Nanobody design against the redox-sensing transcriptional repressor Rex

The target is the redox-sensing transcriptional repressor Rex from the PVC group.

Target sequence: MNSNQEVIRRLSRYRNVMRKMKALGLVKVFSDNLADAIGVSPSLVRKDFSMFNLTGNKRGGYRIDELVTKLNVLLGKDRKQKIIIVGCGKLGQALMNHNGFPRVGIRVVAAFDSDPEVLDPEAPIPILHVKTIRDFIEENQIRVAALTVPEPAAQGMIDTLKKTCVKGVINFAPVSLKSSDDFLVHNMNIEQEIENLFYNIHFAETSLAKTGEK

Starting nanobody, numbered sequentially along the chain: DVQLVESGGGLVNPGGSLRLSCAASGRTFSTSDMGWFRQAPGKEREFVVAISSDGRILDAVSLEGRFTISRDNAKNTVYLQINSLRPEDTAVYYCASFNWEAIVRVLLGRADAYWGQGTLVTVSS

This is the structural model for those sequences.
């Protein structure tokens, strides 16, 4: 599961870089150019491309237009990628207004909340009552949701979404939620990632001081 | 550090040809990756063509094969041959030195390059 997620993430990054290079007028790209742009080794780029039969020539490079077309199909980007946001607190509102989603072909089509004070069905991205979420999902064929509800509401919302055609959730709630074979959860625990960074800095500084390399 | 000096610009008639030169100093040229960019008045600087130290070439599709890059390691010089010149080729042409792997980041303004001062090419109507 996680290794497939890492490969999909890399394929998406290759595609985004190639689209930028195409906009700059380039026809071809080499594996070392892609590797540098996304922070991986050239051998990993070639391994990924071999895995998905994305052909090229070491001396002649890879044709950008052909690879973007193939990556669009592999990543489902030949169709619009609609998402909804569940929870309209501060984080949910920041995601609704995030400029980066349209740049990669992701569209936030609605948000949902139980608090009547935040509802705004006339907004450019409508904010609807959470009780309408199942009907909205069916009518709009929503496959992916972003979950920004408080911790106590998170599992109940997952249980509700499992009864719809939603197949995946990116979870920003401060609780880890389980994936299943037919319902994927990607947990984004921001607090833990920041805390891990502080630990890594501390251990690096402590290890340097213990070795006396200063 | 590397210093880059472009030359060979000037006024030319449409359909003519011009050869720009970029002389490099300050480090071993044979290990340098080099490219040409141009900036027309009122427009952003745009990529023209690049050559790696091992001979790989990337060029912009909009140039229709009219631009050819070459290098002379004995003279520490990179050349840009421009054929079938058109008025829209009027620009200041810049030579640049950068790491080949990082060319995408250079094009996006996210990595350093060494730049020459530029040489003006004017194509009369």
């Amino acid at each position: 599961m996680n290794s497939n997620q890492e490969v999909i993430r890399r394929l998406s990054r290759y595609r985004n870089v190639m689209r930028k290079m195409k906009a700059l007028g380039l026809v071809k790209v080499f594996s070392d150019n892609l590797a540098d742009a996304i922070g991986v080794s050239p051998s990993l780029v070639r391994k990924d491309f071999s895995m998905f039969n994305l052909t090229g020539n070491k001396r002649g490079g890879y044709r950008i237009d052909e690879l973007v077309t193939k990556l669009n199909v592999l990543l489902g980007k030949d169709r619009k990628q609609k998402i909804i946001i569940v929870g309209c607190g501060k984080l949910g509102q920041a995601l609704m207004n995030h400029n980066g989603f349209p740049r990669v072909g992701i569209r936030v089509v609605a948000a949902f909340d139980s608090d009547p004070e935040v509802l705004d069905p006339e907004a450019p991205i409508p904010i609807l009552h959470v009780k309408t979420i199942r009907d909205f999902i069916e009518e709009n064929q929503i496959r992916v949701a972003a979950l920004t509800v408080p911790e106590p509401a998170a599992q109940g919302m997952i249980d509700t979404l499992k009864k719809t055609c939603v197949k995946g959730v990116i979870n920003f709630a401060p609780v880890s939620l389980k994936s299943s074979d037919d319902f994927l959860v990607h947990n984004m625990n921001i607090e833990q990632e920041i805390e891990n960074l502080f630990y890594n800095i501390h251990f690096a500084e402590t290890s340097l001081a213990k070795t006396g390399e200063k | 550090d590397v210093q880059l000096v472009e030359s060979g610009g000037g006024l030319v008639n449409p359909g003519g040809s011009l050869r720009l030169s970029c002389a490099a100093s300050g480090r071993t040229f044979s290990t340098s990756d080099m490219g040409w960019f141009r900036q027309a008045p009122g427009k952003e600087r745009e990529f023209v063509v690049a050559i790696s130290s091992d001979g790989r070439i990337l060029d912009a599709v909009s140039l229709e094969g009219r631009f050819t890059i070459s290098r002379d390691n004995a003279k520490n010089t990179v050349y840009l041959q421009i054929n079938s010149l058109r008025p829209e080729d009027t620009a200041v042409y810049y030579c640049a030195s950068f790491n080949w792997e990082a060319i995408v980041r250079v094009l996006l303004g996210r990595a350093d390059a060494y730049w020459g001062q530029g040489t003006l090419v004017t194509v009369s109507s």

All structures and outcomes here are computed predictions, and none comes from a binding measurement.

Trial 1. V104F, in CDR3, is expected to help. The nanobody's Val104 touches Met21, Asn33 and Ala37 of the target. Phe104 gives up Asn33 but keeps the other two and reaches Val17, Lys20 and Leu24, while the nanobody's Leu108 also gains contact with Leu24. The larger ring probably covers this mostly nonpolar helical surface more fully than valine can. This design becomes the parent, the best so far, on which the next replacement is made.

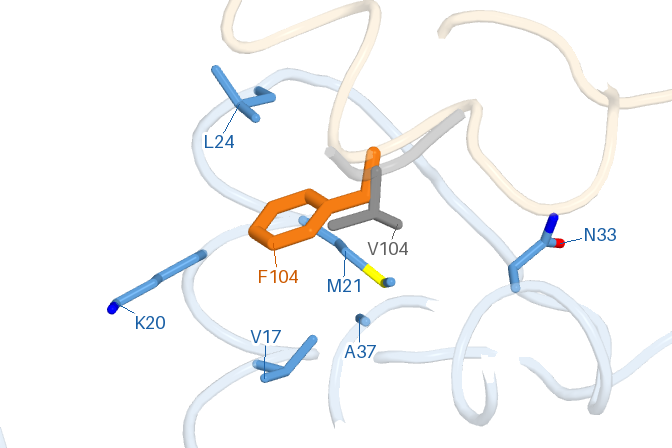
V104F with target residues Val17, Lys20, Met21, Leu24, Asn33 and Ala37; in the close-ups, the old side chain is gray, the new one orange and the target blue. Each close-up shows one of several predicted models, with close polar atoms joined by dashes; the text follows the consensus of the predictions, so the two can differ.

Trial 2. F104K, at the same position, is expected to hurt badly. Phe104 lies against the target's Val17, Lys20, Met21, Leu24 and Ala37, whereas the lysine variant cannot be placed reliably on the target. A positive charge is likely a poor match for a greasy patch bordered by another lysine. Phe104 stays.

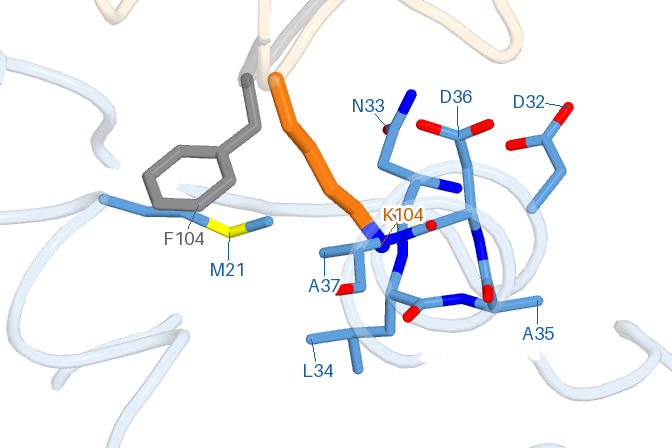
F104K, laid onto the parent's pose, with target residues Met21, Asp32, Asn33, Leu34, Ala35, Asp36 and Ala37.

Trial 3. With R56F, in CDR2, the replacement is expected to hurt severely. The nanobody's Arg56 rests against the target's Phe30 and forms a salt bridge with Asp32. With phenylalanine, no dependable binding arrangement emerges. A ring could in principle lie beside Phe30, but it cannot pair with a carboxylate, which suggests that the charge matters. The parent keeps Arg56.

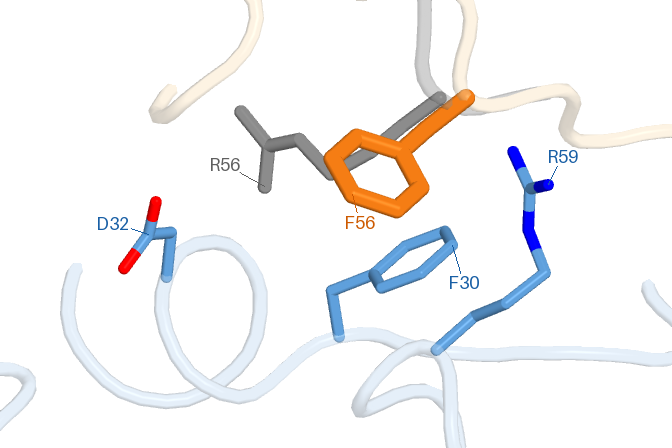
R56F with target residues Phe30, Asp32 and Arg59.

Trial 4. L108A, in CDR3, is expected to hurt. Leu108 sits against the target's Leu24, which the short methyl group of alanine only grazes. The side chain may now be too small to cover this edge of the nonpolar patch, and leucine is retained.

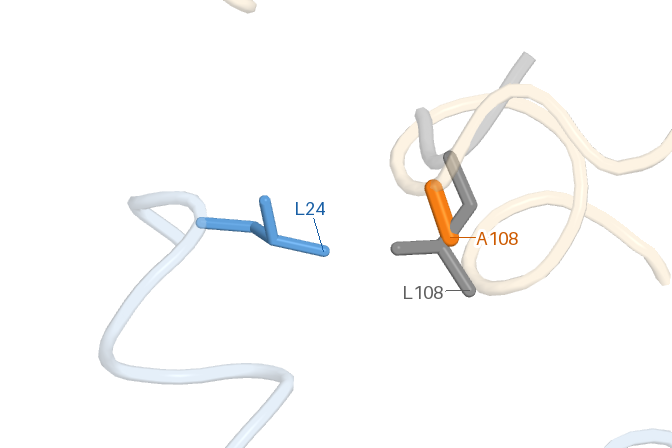
L108A with target residue Leu24.

Trial 5. R56L is expected to hurt a great deal. In place of the arginine's contact with the target's Phe30 and salt bridge to Asp32, the prediction offers no trustworthy complex. Leucine is nonpolar like the stem of arginine but lacks its charged tip, so the lost pairing with Asp32 is again a plausible cause. Arg56 remains.

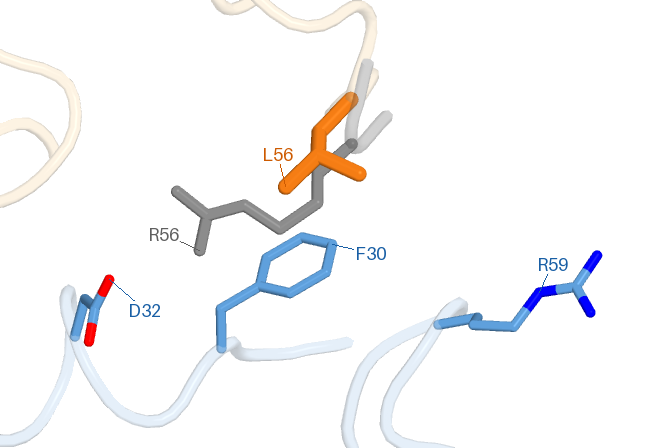
R56L with target residues Phe30, Asp32 and Arg59.

Trial 6. The CDR3 replacement I103K is expected to hurt badly. Ile103 leans on the target's Asn33, and with lysine the nanobody's position on the target becomes uncertain. A polar neighbor evidently does not guarantee that a charge will be accepted. A compact nonpolar side chain may be needed to seat this part of the loop, and the parent keeps its isoleucine.

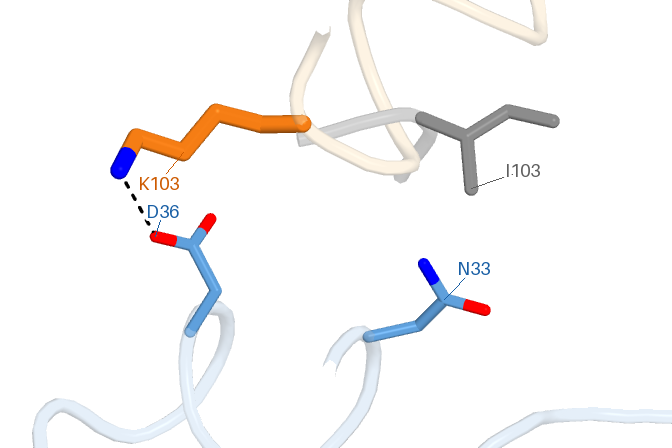
I103K with target residues Asn33 and Asp36.

Trial 7. M34I, in CDR1, is expected to help. Neither the methionine nor the isoleucine makes lasting contact with the target, so the interface does not explain the gain. This position usually points into the core of a nanobody, where a stiffer, branched side chain might steady the loops, but that is conjecture. Ile34 joins Phe104 in the new parent.

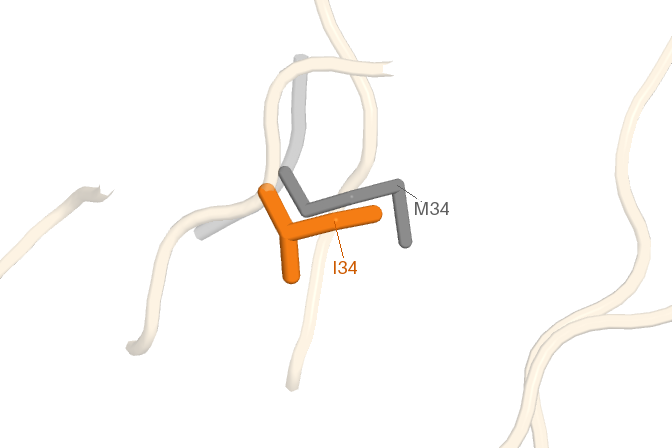
M34I, with no target residue near enough to be drawn.

Trial 8. E101A, in CDR3, is expected to help. Glu101 lies against the target's Asp32 and Asp36, bringing a negative charge close to acidic side chains. Ala101 touches only Asp32, and the nanobody's framework residue Val61 picks up contact with the target's Gly25. Relief of charge repulsion probably outweighs the lost contact with Asp36, showing how a residue can touch the target and still be a liability. Ala101 is carried forward.

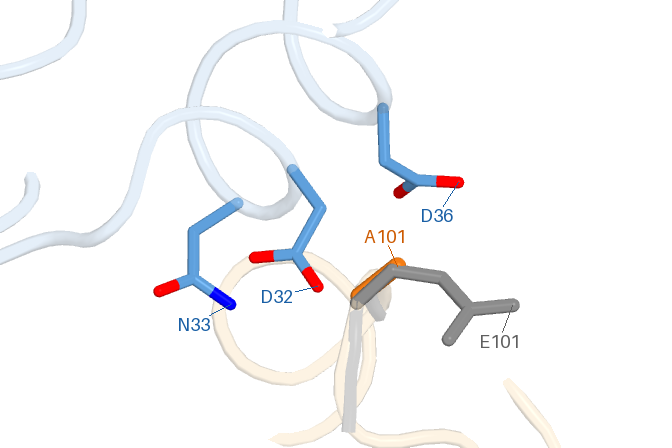
E101A with target residues Asp32, Asn33 and Asp36.

Trial 9. I103L is expected to make little difference. Ile103 rests on the target's Asn33, while Leu103 only brushes it. Set beside the lysine result, this suggests that nonpolar character at this size matters more than the exact branching or a close fit to Asn33. With nothing gained, Ile103 stays.

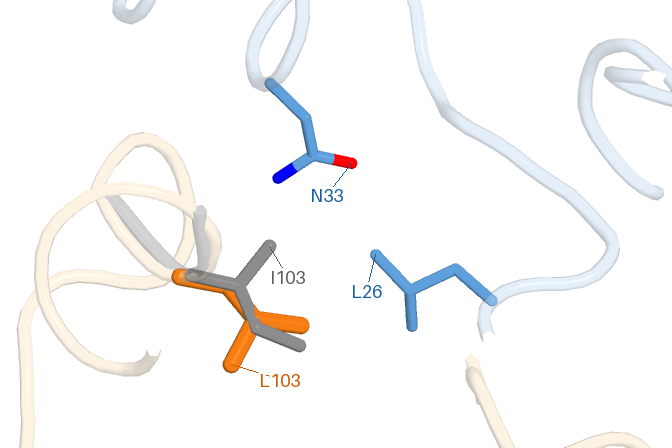
I103L with target residues Leu26 and Asn33.

Trial 10. For D59F, in CDR2, no real change is expected. The nanobody's Asp59 has only glancing contact with the target's loop at Gly25, Leu26 and Val27, and the same is true of phenylalanine. Adding a nonpolar ring seems to achieve little when it does not settle against the surface. The parent is unchanged.

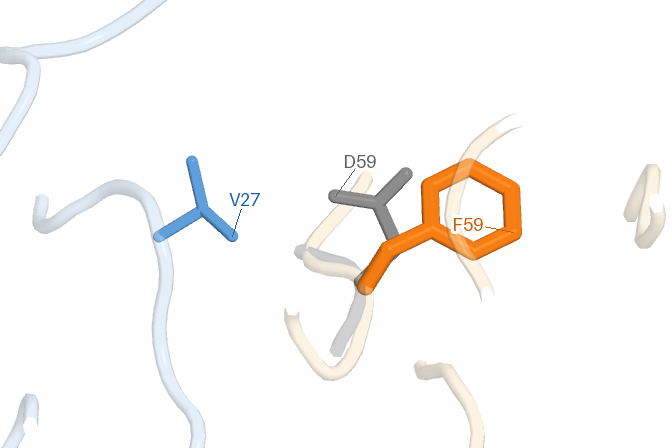
D59F with target residue Val27.

Trial 11. L108Q is expected to be about neutral. Leucine's contact with the target's Leu24 fades to a light touch with glutamine. Alanine loosens the same contact and fares worse, so the contacts alone do not explain the difference. Glutamine is closer to leucine in size and may preserve more of the local shape. Leu108 is kept.

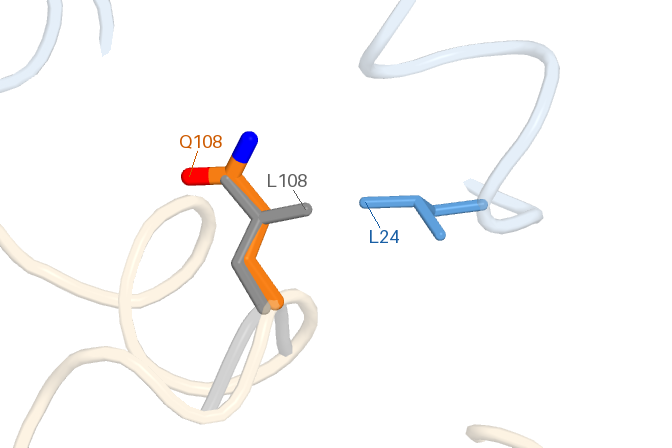
L108Q with target residue Leu24.

Trial 12. L108Y is expected to hurt. Tyrosine lies against the target's Leu24 just as leucine does, so keeping that contact is not enough. Taken together, the replacements here suggest a preference for a medium-sized side chain, with alanine too small and the rigid tyrosine ring perhaps too bulky. The parent again retains Leu108.

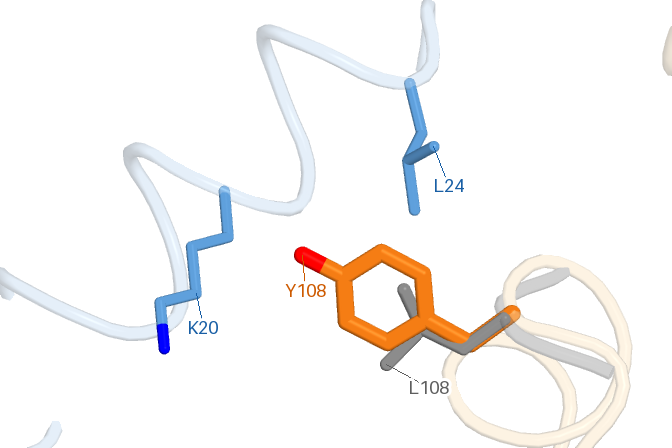
L108Y with target residues Lys20 and Leu24.

Trial 13. W100F, in CDR3, is expected to help. Both rings lie against the target's Phe30, and both residues form a hydrogen bond from their backbone to Asn33. The difference appears next door, where the nanobody's Ala101 gains its own backbone hydrogen bond to Asn33. The smaller ring may let the loop settle more favorably while preserving the aromatic contact. Phe100 enters the parent.

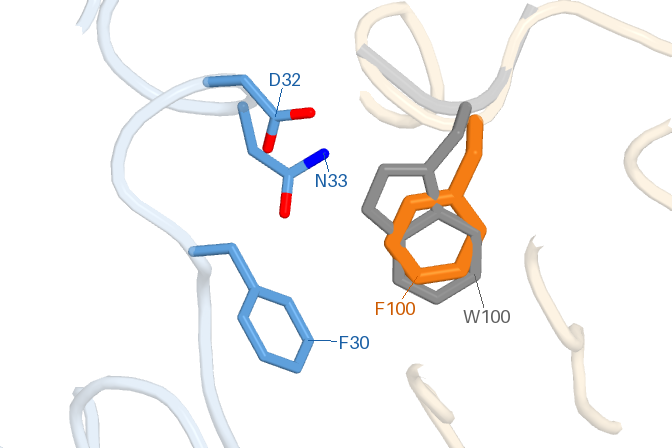
W100F with target residues Phe30, Asp32 and Asn33.

Trial 14. F104V, which restores the starting residue, is expected to hurt. Phe104 spans the target's Val17, Lys20, Met21, Leu24 and Ala37, while valine now reaches only Met21. The advantage of the ring therefore persists alongside the later replacements, most likely because it covers more of the nonpolar surface. Phe104 stays.

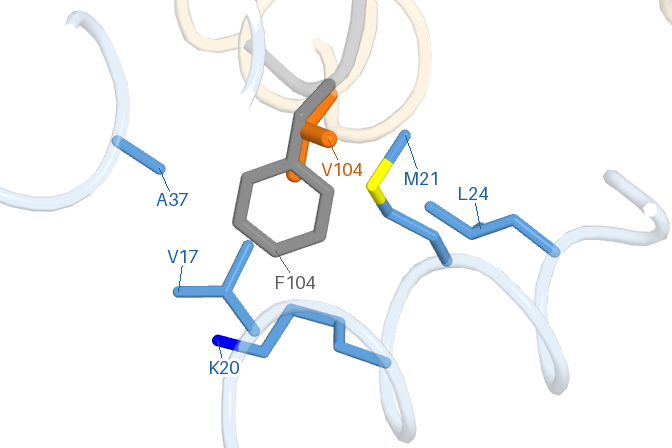
F104V with target residues Val17, Lys20, Met21, Leu24 and Ala37.

Trial 15. R56Y is expected to hurt severely. Tyr56 keeps the contact with the target's Phe30 and also meets the target's Arg59, but the salt bridge to Asp32 is gone. Phenylalanine, leucine and tyrosine all lack a positive charge and all fare far worse than arginine, which points to the ion pair as the important feature. Arg56 is retained.

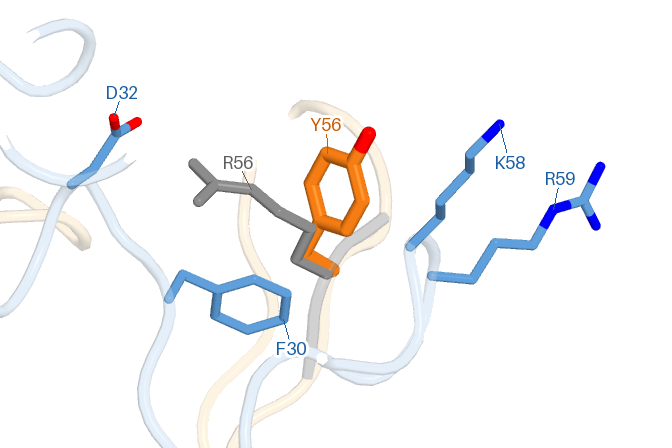
R56Y with target residues Phe30, Asp32, Lys58 and Arg59.

The best design overall is the parent from trial 13, carrying M34I/W100F/E101A/V104F. It is predicted to be far better than the starting nanobody, and its interface is modelled with confidence.

Final sequence: DVQLVESGGGLVNPGGSLRLSCAASGRTFSTSDIGWFRQAPGKEREFVVAISSDGRILDAVSLEGRFTISRDNAKNTVYLQINSLRPEDTAVYYCASFNFAAIFRVLLGRADAYWGQGTLVTVSS

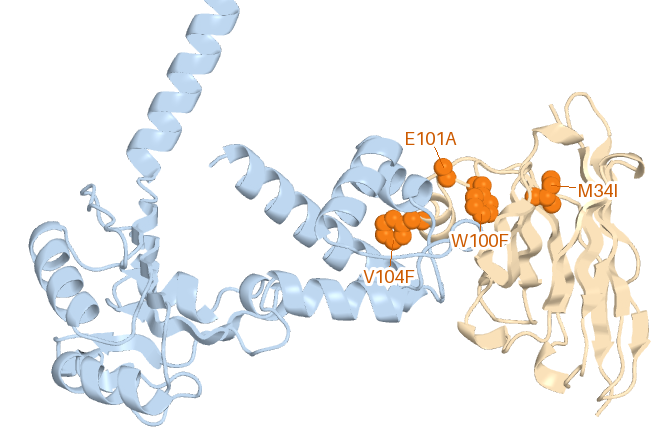
The whole final complex, with the target pale blue, the nanobody pale orange and the side chains that differ from the start shown as orange spheres.

On the target's nonpolar helical patch, the predictions favor a large hydrophobic side chain at nanobody position 104, where phenylalanine covers Val17, Lys20, Met21, Leu24 and Ala37. Beside it, position 108 does best with a medium-sized residue, leucine or glutamine, near the target's Leu24. Position 103 suits an aliphatic residue such as isoleucine, which in the final design touches the target's Leu26 and Asn33.

Around the target's Phe30, Asp32 and Asn33, they favor arginine at nanobody position 56 for the salt bridge, phenylalanine at 100 for the aromatic contact, and a small uncharged residue at 101. The backbone at both 100 and 101 forms hydrogen bonds to Asn33. Away from the interface, isoleucine is preferred to methionine at 34.

Other modelled contacts come from nanobody positions that are not varied, so their preferences are unknown. Arg105 forms a salt bridge with the target's Asp36, and Val61 makes a backbone hydrogen bond with Gly25. Phe47, Leu58 and Leu107 add nonpolar contacts along the target's stretch from Leu24 to Phe30.

The predictions argue most strongly against an uncharged replacement for the nanobody's Arg56 and against lysine at 103 or 104. They also disfavor an acidic residue at 101 facing the target's aspartates, a small side chain at 104, and either a very small or a bulky aromatic one at 108.